Interface mutations in a minibinder designed against a MarR family regulator

The target is a MarR family transcriptional regulator from Bacillota, and the sequence used may represent a single domain. Its binding site is a largely helical surface with adjoining loops, where aromatic and aliphatic side chains lie among charged and polar ones.

Target sequence: MMGELALFDIENSLGFLLAKSHKKAFNEFKTRLEPYNLTPPQFAAMAFLWKKDGINQIQLGELMDADRTTIGGIVDRLERMGLIERAINPADRRASILFVTDKGRSMQEKLEFIAAEFNNWLGRKFSEEELVDLKAKLKKIRYI

Starting minibinder, 63 residues: SLEERREEIDEEIRRVFREGVALYDRVDARGGRSTPEEERERQRLKEEFQRLLKELREVNRQM

Computed backbone of the complex, before any changes:
């Protein structure tokens, strides 16, 4: 496509760059988590719960910006792995309170160290000032 | 050169990370708690990781 006809340049578009950057980051983190049987979304859920457990499934879904089906699958998987447990509300299962188990808490330091290395790897070519600026710009996009 | 220094720091970061994960995995495989020696080594590795990150960010600032 000649430049004179291009109102839209797919490879240089912000949407495409974000999509491919996400794919790269997701796959790199997934590989690091495979030995511990976690996916990046499952890690993210644990990270929120390590910070503050005792929240319900709806609240966790809001923190993760995840729909009901997605968060339900994540919570079910983490419970099957023994990393979290539910305090069941018989009147409304979606109001069940989520707690991190002793097993889930015991993994926190190792998995946070892995996540820290992954984030360093992702940003390894930037200065601190560039990383601060990049994060600020990404937040502007996120909260449009 | 700054590029050579960056590569050296990257390699040291990878080494420190591999050592740290191996230590966590050894403790997990034993099913027990960290010994005081293992806790000191884990802390040393965390400190080294943080120091190397700081150096990496500084090299990148100069480039």

All structures and outcomes described here are computed predictions, and none is an experimental measurement.

In the starting design, binder helix 1 sets Phe17, Val21 and Tyr24 around target Phe113, while its Asp25 and Asp28 pair with target Lys110. Binder helix 2 runs from Arg42, beside target Glu109, past Phe49 and Leu53 to Arg57 and Asn60, which reach the target segment from Arg124 to Leu131. Every mutation is in the binder, and each variant is built on and compared with the best design so far, the incumbent.

Asp28 to Pro with Phe49 to Tyr is disfavored by the calculation. Position 28 loses its salt bridge to target Lys110, and nearby binder Asp25 loses its hydrogen bond to target Tyr36, possibly because proline distorts helix 1. Tyr49 hydrogen-bonds to target Asn120 and still meets Glu117, but leaves Phe113 and Ala116. Either mutation could be responsible, and the starting design stays.

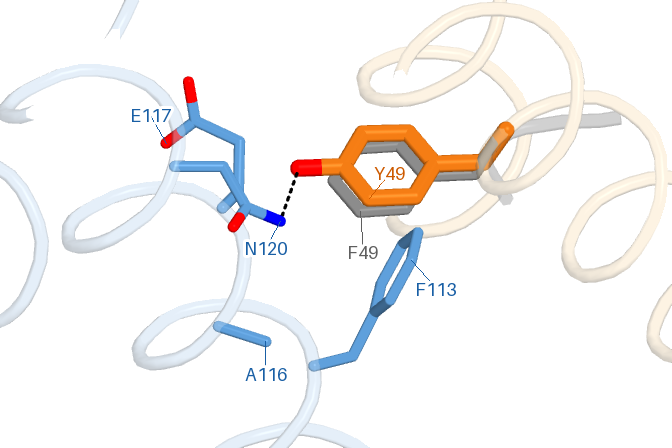
Phe49 to Tyr, with the old side chain in gray, the new one in orange, and target Phe113, Ala116, Glu117 and Asn120 in blue. Here and below, any dashes link polar atoms that lie close in one sampled model; a bond that most other predictions lack is treated as absent in the text.

The calculation strongly disfavors Phe17 to Met combined with Tyr24 to His. The variant cannot be placed reliably on the target, so its contacts are unknown. In the incumbent, Phe17 covers target Phe113, Ile114 and Glu117, and Tyr24 lies against target Glu109, Lys110 and Phe113. Changing both probably removes much of the nonpolar fit of helix 1.

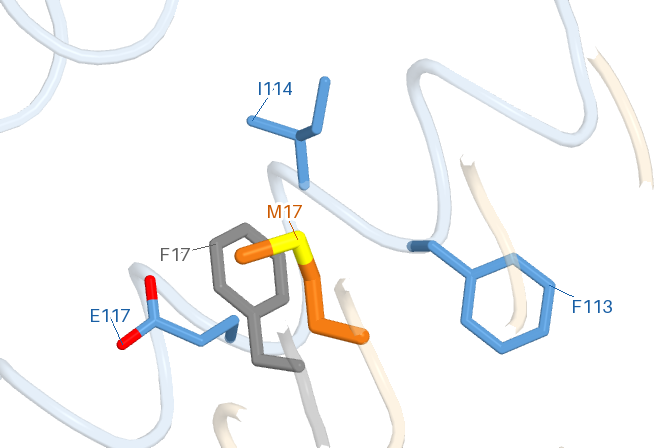
Phe17 to Met, shown with target Phe113, Ile114 and Glu117.

Arg14 to Gln with Leu53 to Gln is favored, and this variant becomes the incumbent. Arg14 has no lasting partner, whereas Gln14 hydrogen-bonds from helix 1 to target Glu117. On helix 2, Gln53 retains the leucine's contact with target Asn120 and adds a hydrogen bond to it. Binder Phe49 also reaches that asparagine, while binder Val21 slips off target Phe113. Amide side chains plausibly suit these polar partners, although the two contributions cannot be separated.

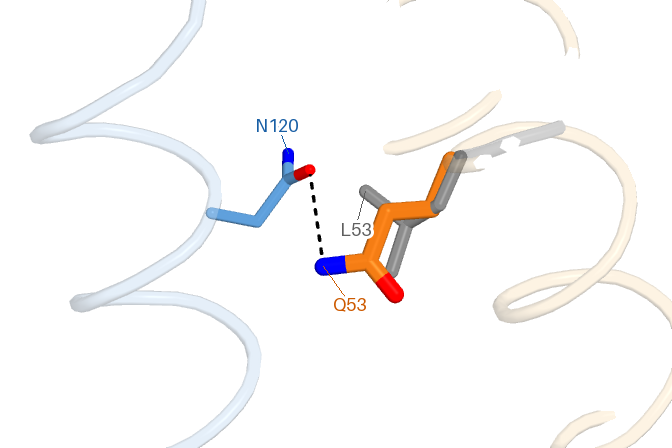
Leu53 to Gln beside target Asn120.

The calculation is indifferent to Arg15 to Glu with Val21 to Ile, and neither is kept. Position 15 does not engage the target with either charge. Val21 only grazes target Tyr36, Phe113 and Ile114, and the larger isoleucine settles against Ile114 without evident benefit.

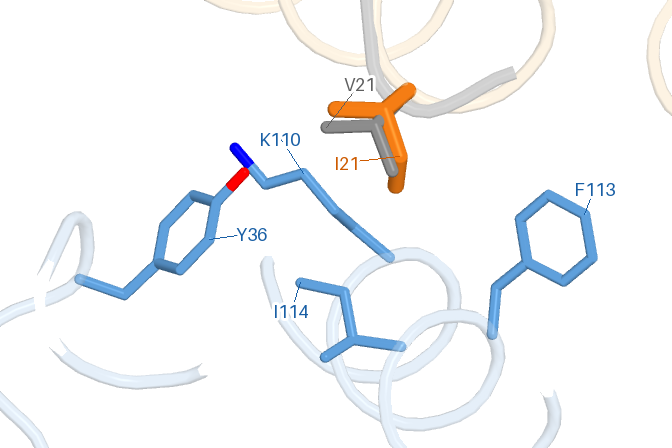
Val21 to Ile among target Tyr36, Lys110, Phe113 and Ile114.

Tyr24 to Met with Lys46 to Phe is favored by the calculation, and both are carried forward. Met24 preserves the tyrosine's contacts with target Glu109, Lys110 and Phe113. On helix 2, Phe46 replaces an unengaged lysine and rests against target Glu109 and Phe113, while binder Val21 regains contact with that same target ring. A likely explanation is a fuller nonpolar enclosure of target Phe113, though neither mutation is tested alone.

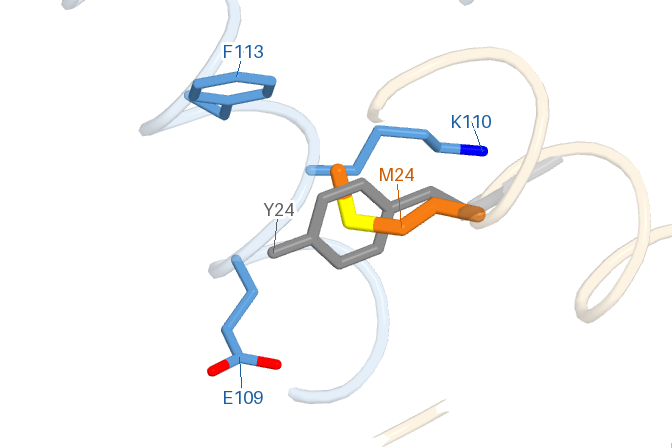
Tyr24 to Met, shown with target Glu109, Lys110 and Phe113.

A variant carrying Arg6 to Gln and Arg57 to Phe is disfavored. Arg6, early in helix 1, is at the fringe of the site, and Gln6 gains a hydrogen bond to target Lys125. Phe57 still lies along target Ser127, Glu128 and Leu131 but cannot form the arginine's salt bridge to Glu128, and binder Arg61 loses contact with target Ser127. These losses appear to outweigh the new bond.

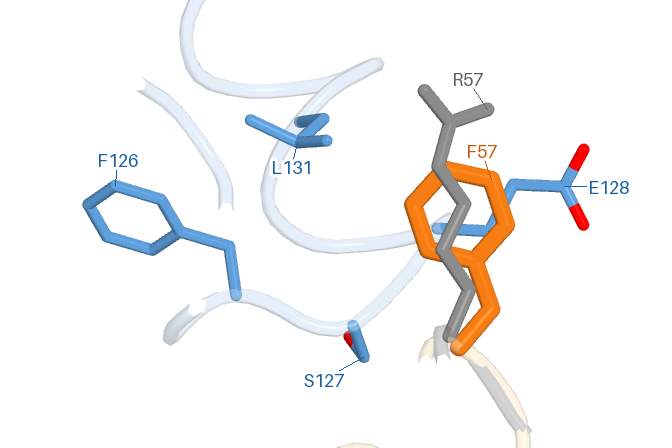
Arg57 to Phe beside target Phe126, Ser127, Glu128 and Leu131.

Phe17 to Pro together with Arg57 to Lys is strongly disfavored. Pro17 touches target Phe113 and Glu117 but no longer Ile114, and the hydrogen bonds made by binder Gln14 and Gln53 disappear. Binder Ile13 and Val21 take up new contacts, suggesting that a proline within helix 1 shifts how it sits. Lys57 keeps the salt bridge to target Glu128 but gives up Ser127 and Leu131, so it may share the cost.

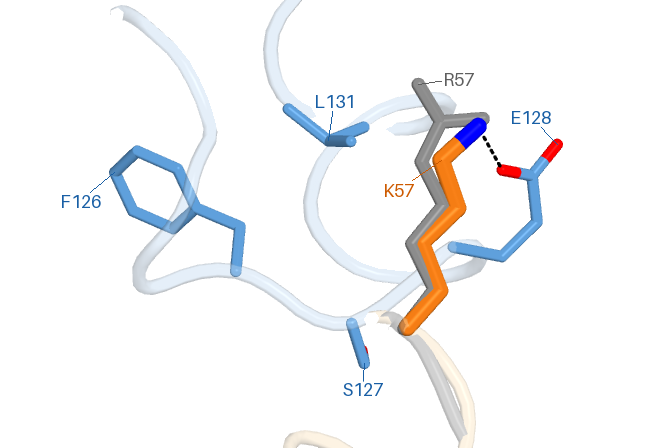
Arg57 to Lys beside target Phe126, Ser127, Glu128 and Leu131.

Phe49 to Tyr with Gln53 to Glu is neither favored nor disfavored, and the incumbent stands. The hydrogen bond to target Asn120 passes from position 53 to Tyr49, which here keeps contact with target Phe113 and Glu117 but loses Ala116. Binder Arg57 trades its salt bridge to target Glu128 for a hydrogen bond to the Asn120 backbone, and binder Arg61 leaves target Ser127. Gains and losses may cancel, implying that this salt bridge is not indispensable.

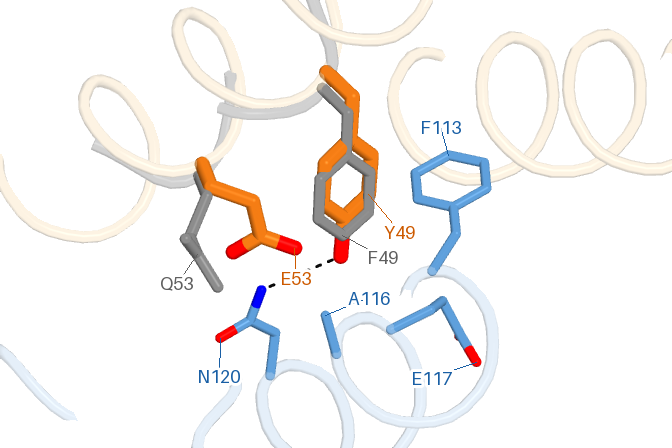
Phe49 to Tyr and Gln53 to Glu, with target Phe113, Ala116, Glu117 and Asn120.

Asp10 to Asn with Arg42 to Lys comes out about level with the incumbent and is not retained. Position 10 only brushes target Arg124 in either form. Lys42 lies less closely against target Glu109 than the arginine but preserves the salt bridge, so either positive side chain seems adequate. Binder Glu39 also comes near that glutamate, a potentially repulsive approach.

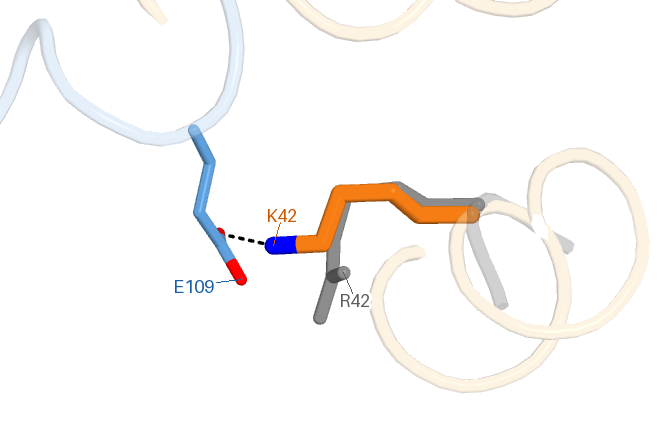
Arg42 to Lys beside target Glu109.

Met24 to Pro with Arg57 to Tyr is heavily disfavored by the calculation. No dependable arrangement of the complex emerges. Proline removes the side chain that spans target Glu109, Lys110 and Phe113, and it lacks the backbone amide hydrogen that a helix uses. Tyrosine cannot supply a positive charge for target Glu128. Both effects are plausible, but no modelled contacts confirm them.

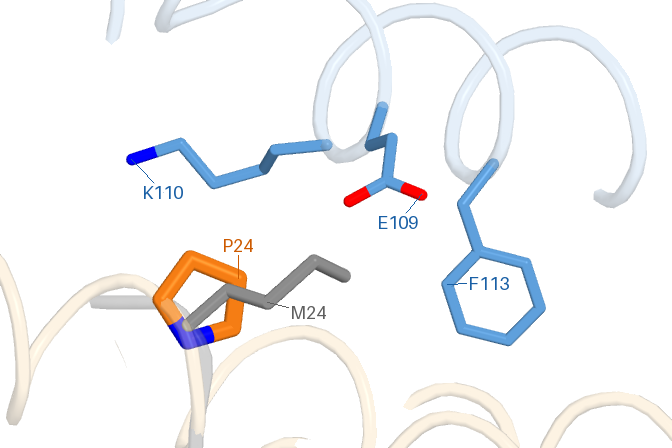
Met24 to Pro, overlaid on the incumbent's pose, with target Glu109, Lys110 and Phe113.

For Arg6 to Leu with Phe49 to Ala, the calculation strongly disfavors the variant. Leu6 gives up only marginal contact with target Arg124 and Lys125. Ala49, however, reaches none of the ring's target partners, Phe113, Ala116, Glu117 and Asn120. Binder Phe17 shifts from target Ile114 to Ala116, and binder Gln53 loses its hydrogen bond. A gap at the center of the interface is the likelier cause, although it is not isolated.

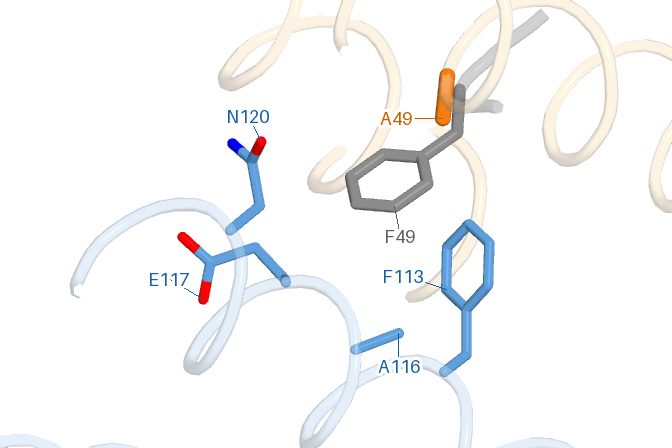
Phe49 to Ala, shown with target Phe113, Ala116, Glu117 and Asn120.

Phe17 to Trp with Phe46 to Arg is disfavored by a wide margin. Trp17 meets the same target residues as the phenylalanine, so the contacts do not reveal whether its bulk is harmful. Arg46 forms a salt bridge to target Glu109 but abandons Phe113. Binder Arg57 gains a hydrogen bond to target Asn120, and binder Arg61 leaves target Ser127. An added ion pair may be a poor substitute for aromatic cover.

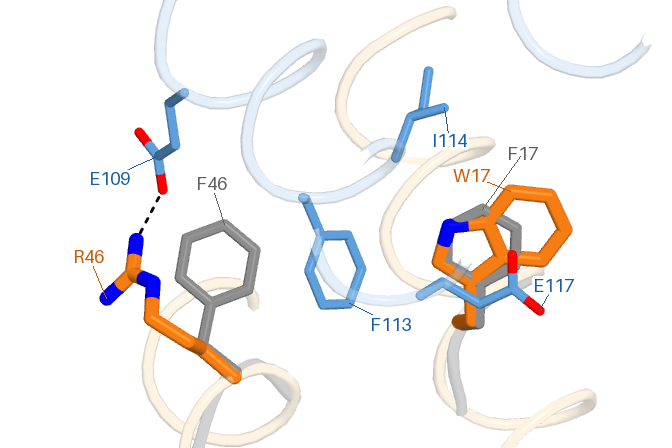
Phe17 to Trp and Phe46 to Arg, with target Glu109, Phe113, Ile114 and Glu117.

Asp25 to Glu with Arg42 to Lys is favored, giving a new incumbent. Glu25 keeps the hydrogen bond to target Tyr36 and the salt bridge to target Lys110, and its longer chain now also lies against that lysine. Lys42 reproduces the arginine's contacts with target Glu109. Because Lys42 brings no gain when paired with Asn10, the extra reach of Glu25 is the more probable source of improvement.

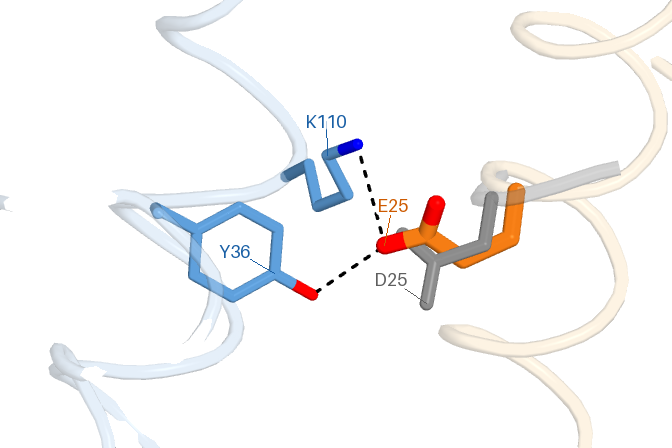
Asp25 to Glu beside target Tyr36 and Lys110.

The pairing of Glu12 to Gln and Arg57 to Phe is disfavored by the calculation. Position 12 has no stable contact before or after. Phe57 again stays against target Ser127, Glu128 and Leu131 without the salt bridge, while binder Arg61 loses target Ser127 and binder Val21 loses target Phe113. The same outcome with a different companion mutation points toward Phe57.

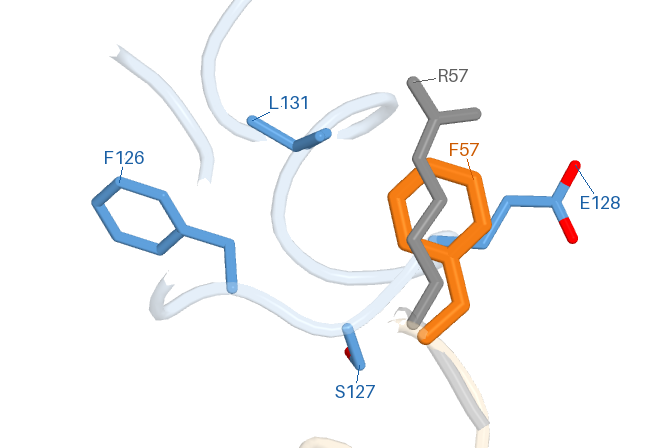
Arg57 to Phe, shown with target Phe126, Ser127, Glu128 and Leu131.

With Val21 to Ile and Arg57 to Leu, the design is disfavored. Ile21 adds target Ile114 to the valine's contact with Phe113. Leu57 touches only target Glu128, with no charge to pair with it, and binder Arg61 again parts from target Ser127. Since Ile21 is tolerated in an earlier variant, the shorter, uncharged residue at 57 is the likelier liability.

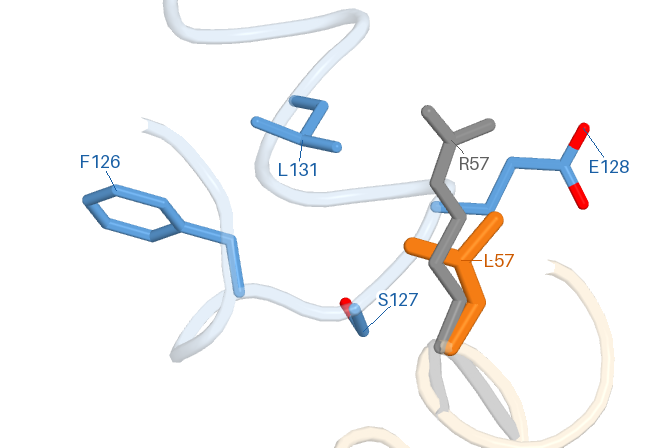
Arg57 to Leu beside target Phe126, Ser127, Glu128 and Leu131.

Phe17 to Glu with Met24 to Trp is strongly disfavored. Glu17 loses target Phe113 and Ile114 and touches only Glu117, a like charge. Trp24 keeps the methionine's partners and adds a hydrogen bond to target Glu109. Elsewhere in the binder, Gln14 loses its hydrogen bond, Val21 moves from target Phe113 to Ile114, and Glu25 no longer lies along target Lys110. Charge on the nonpolar patch probably does the damage, though the bulky tryptophan may contribute.

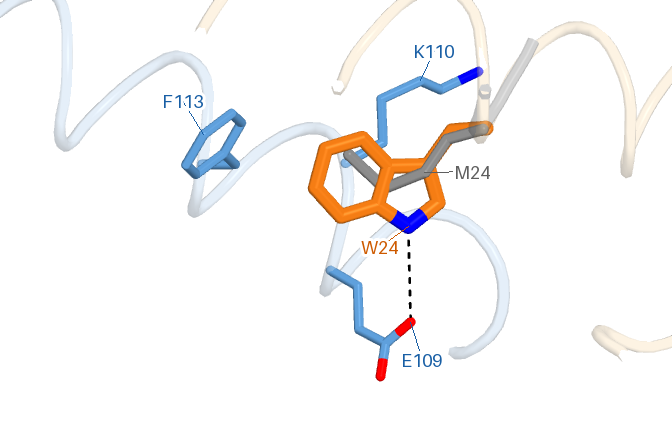
Met24 to Trp, shown with target Glu109, Lys110 and Phe113.

The best design overall carries Arg14 to Gln, Tyr24 to Met, Asp25 to Glu, Arg42 to Lys, Lys46 to Phe and Leu53 to Gln. The calculation strongly favors it over the start and predicts its interface with confidence.

Final sequence: SLEERREEIDEEIQRVFREGVALMERVDARGGRSTPEEEREKQRLFEEFQRLQKELREVNRQM

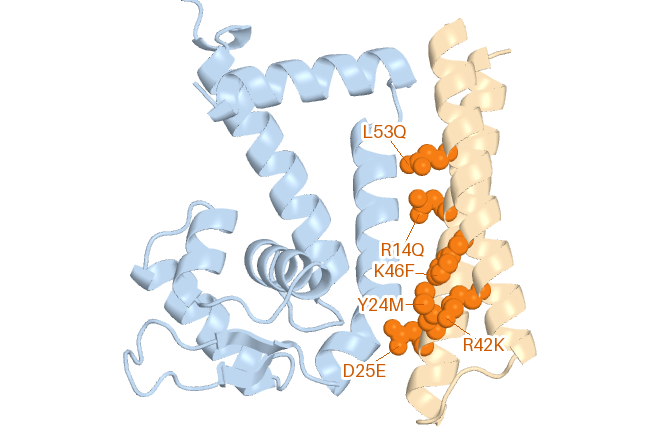
The whole final complex, with the target in pale blue, the binder in pale orange, and side chains that differ from the start as orange spheres.

Against this target, the predictions favor a nonpolar cluster around target Phe113, built from binder Phe17, Phe46 and Phe49 with Met24 and a small branched residue at 21. Around it they favor matched polar groups: binder Gln14 for target Glu117, Gln53 for target Asn120, Glu25 for target Tyr36 and Lys110, Asp28 for that same lysine, and Lys or Arg at 42 for target Glu109. At the far end of helix 2 they prefer Arg57, which offers both length and positive charge near target Glu128, while the unvaried binder Leu56 and Asn60 meet the adjacent target loop. The changes to avoid, judging from paired mutations, are proline in helix 1, replacing Phe17, shrinking position 49 to alanine, putting charge into the aromatic cluster, and exchanging Arg57 for a hydrophobic side chain.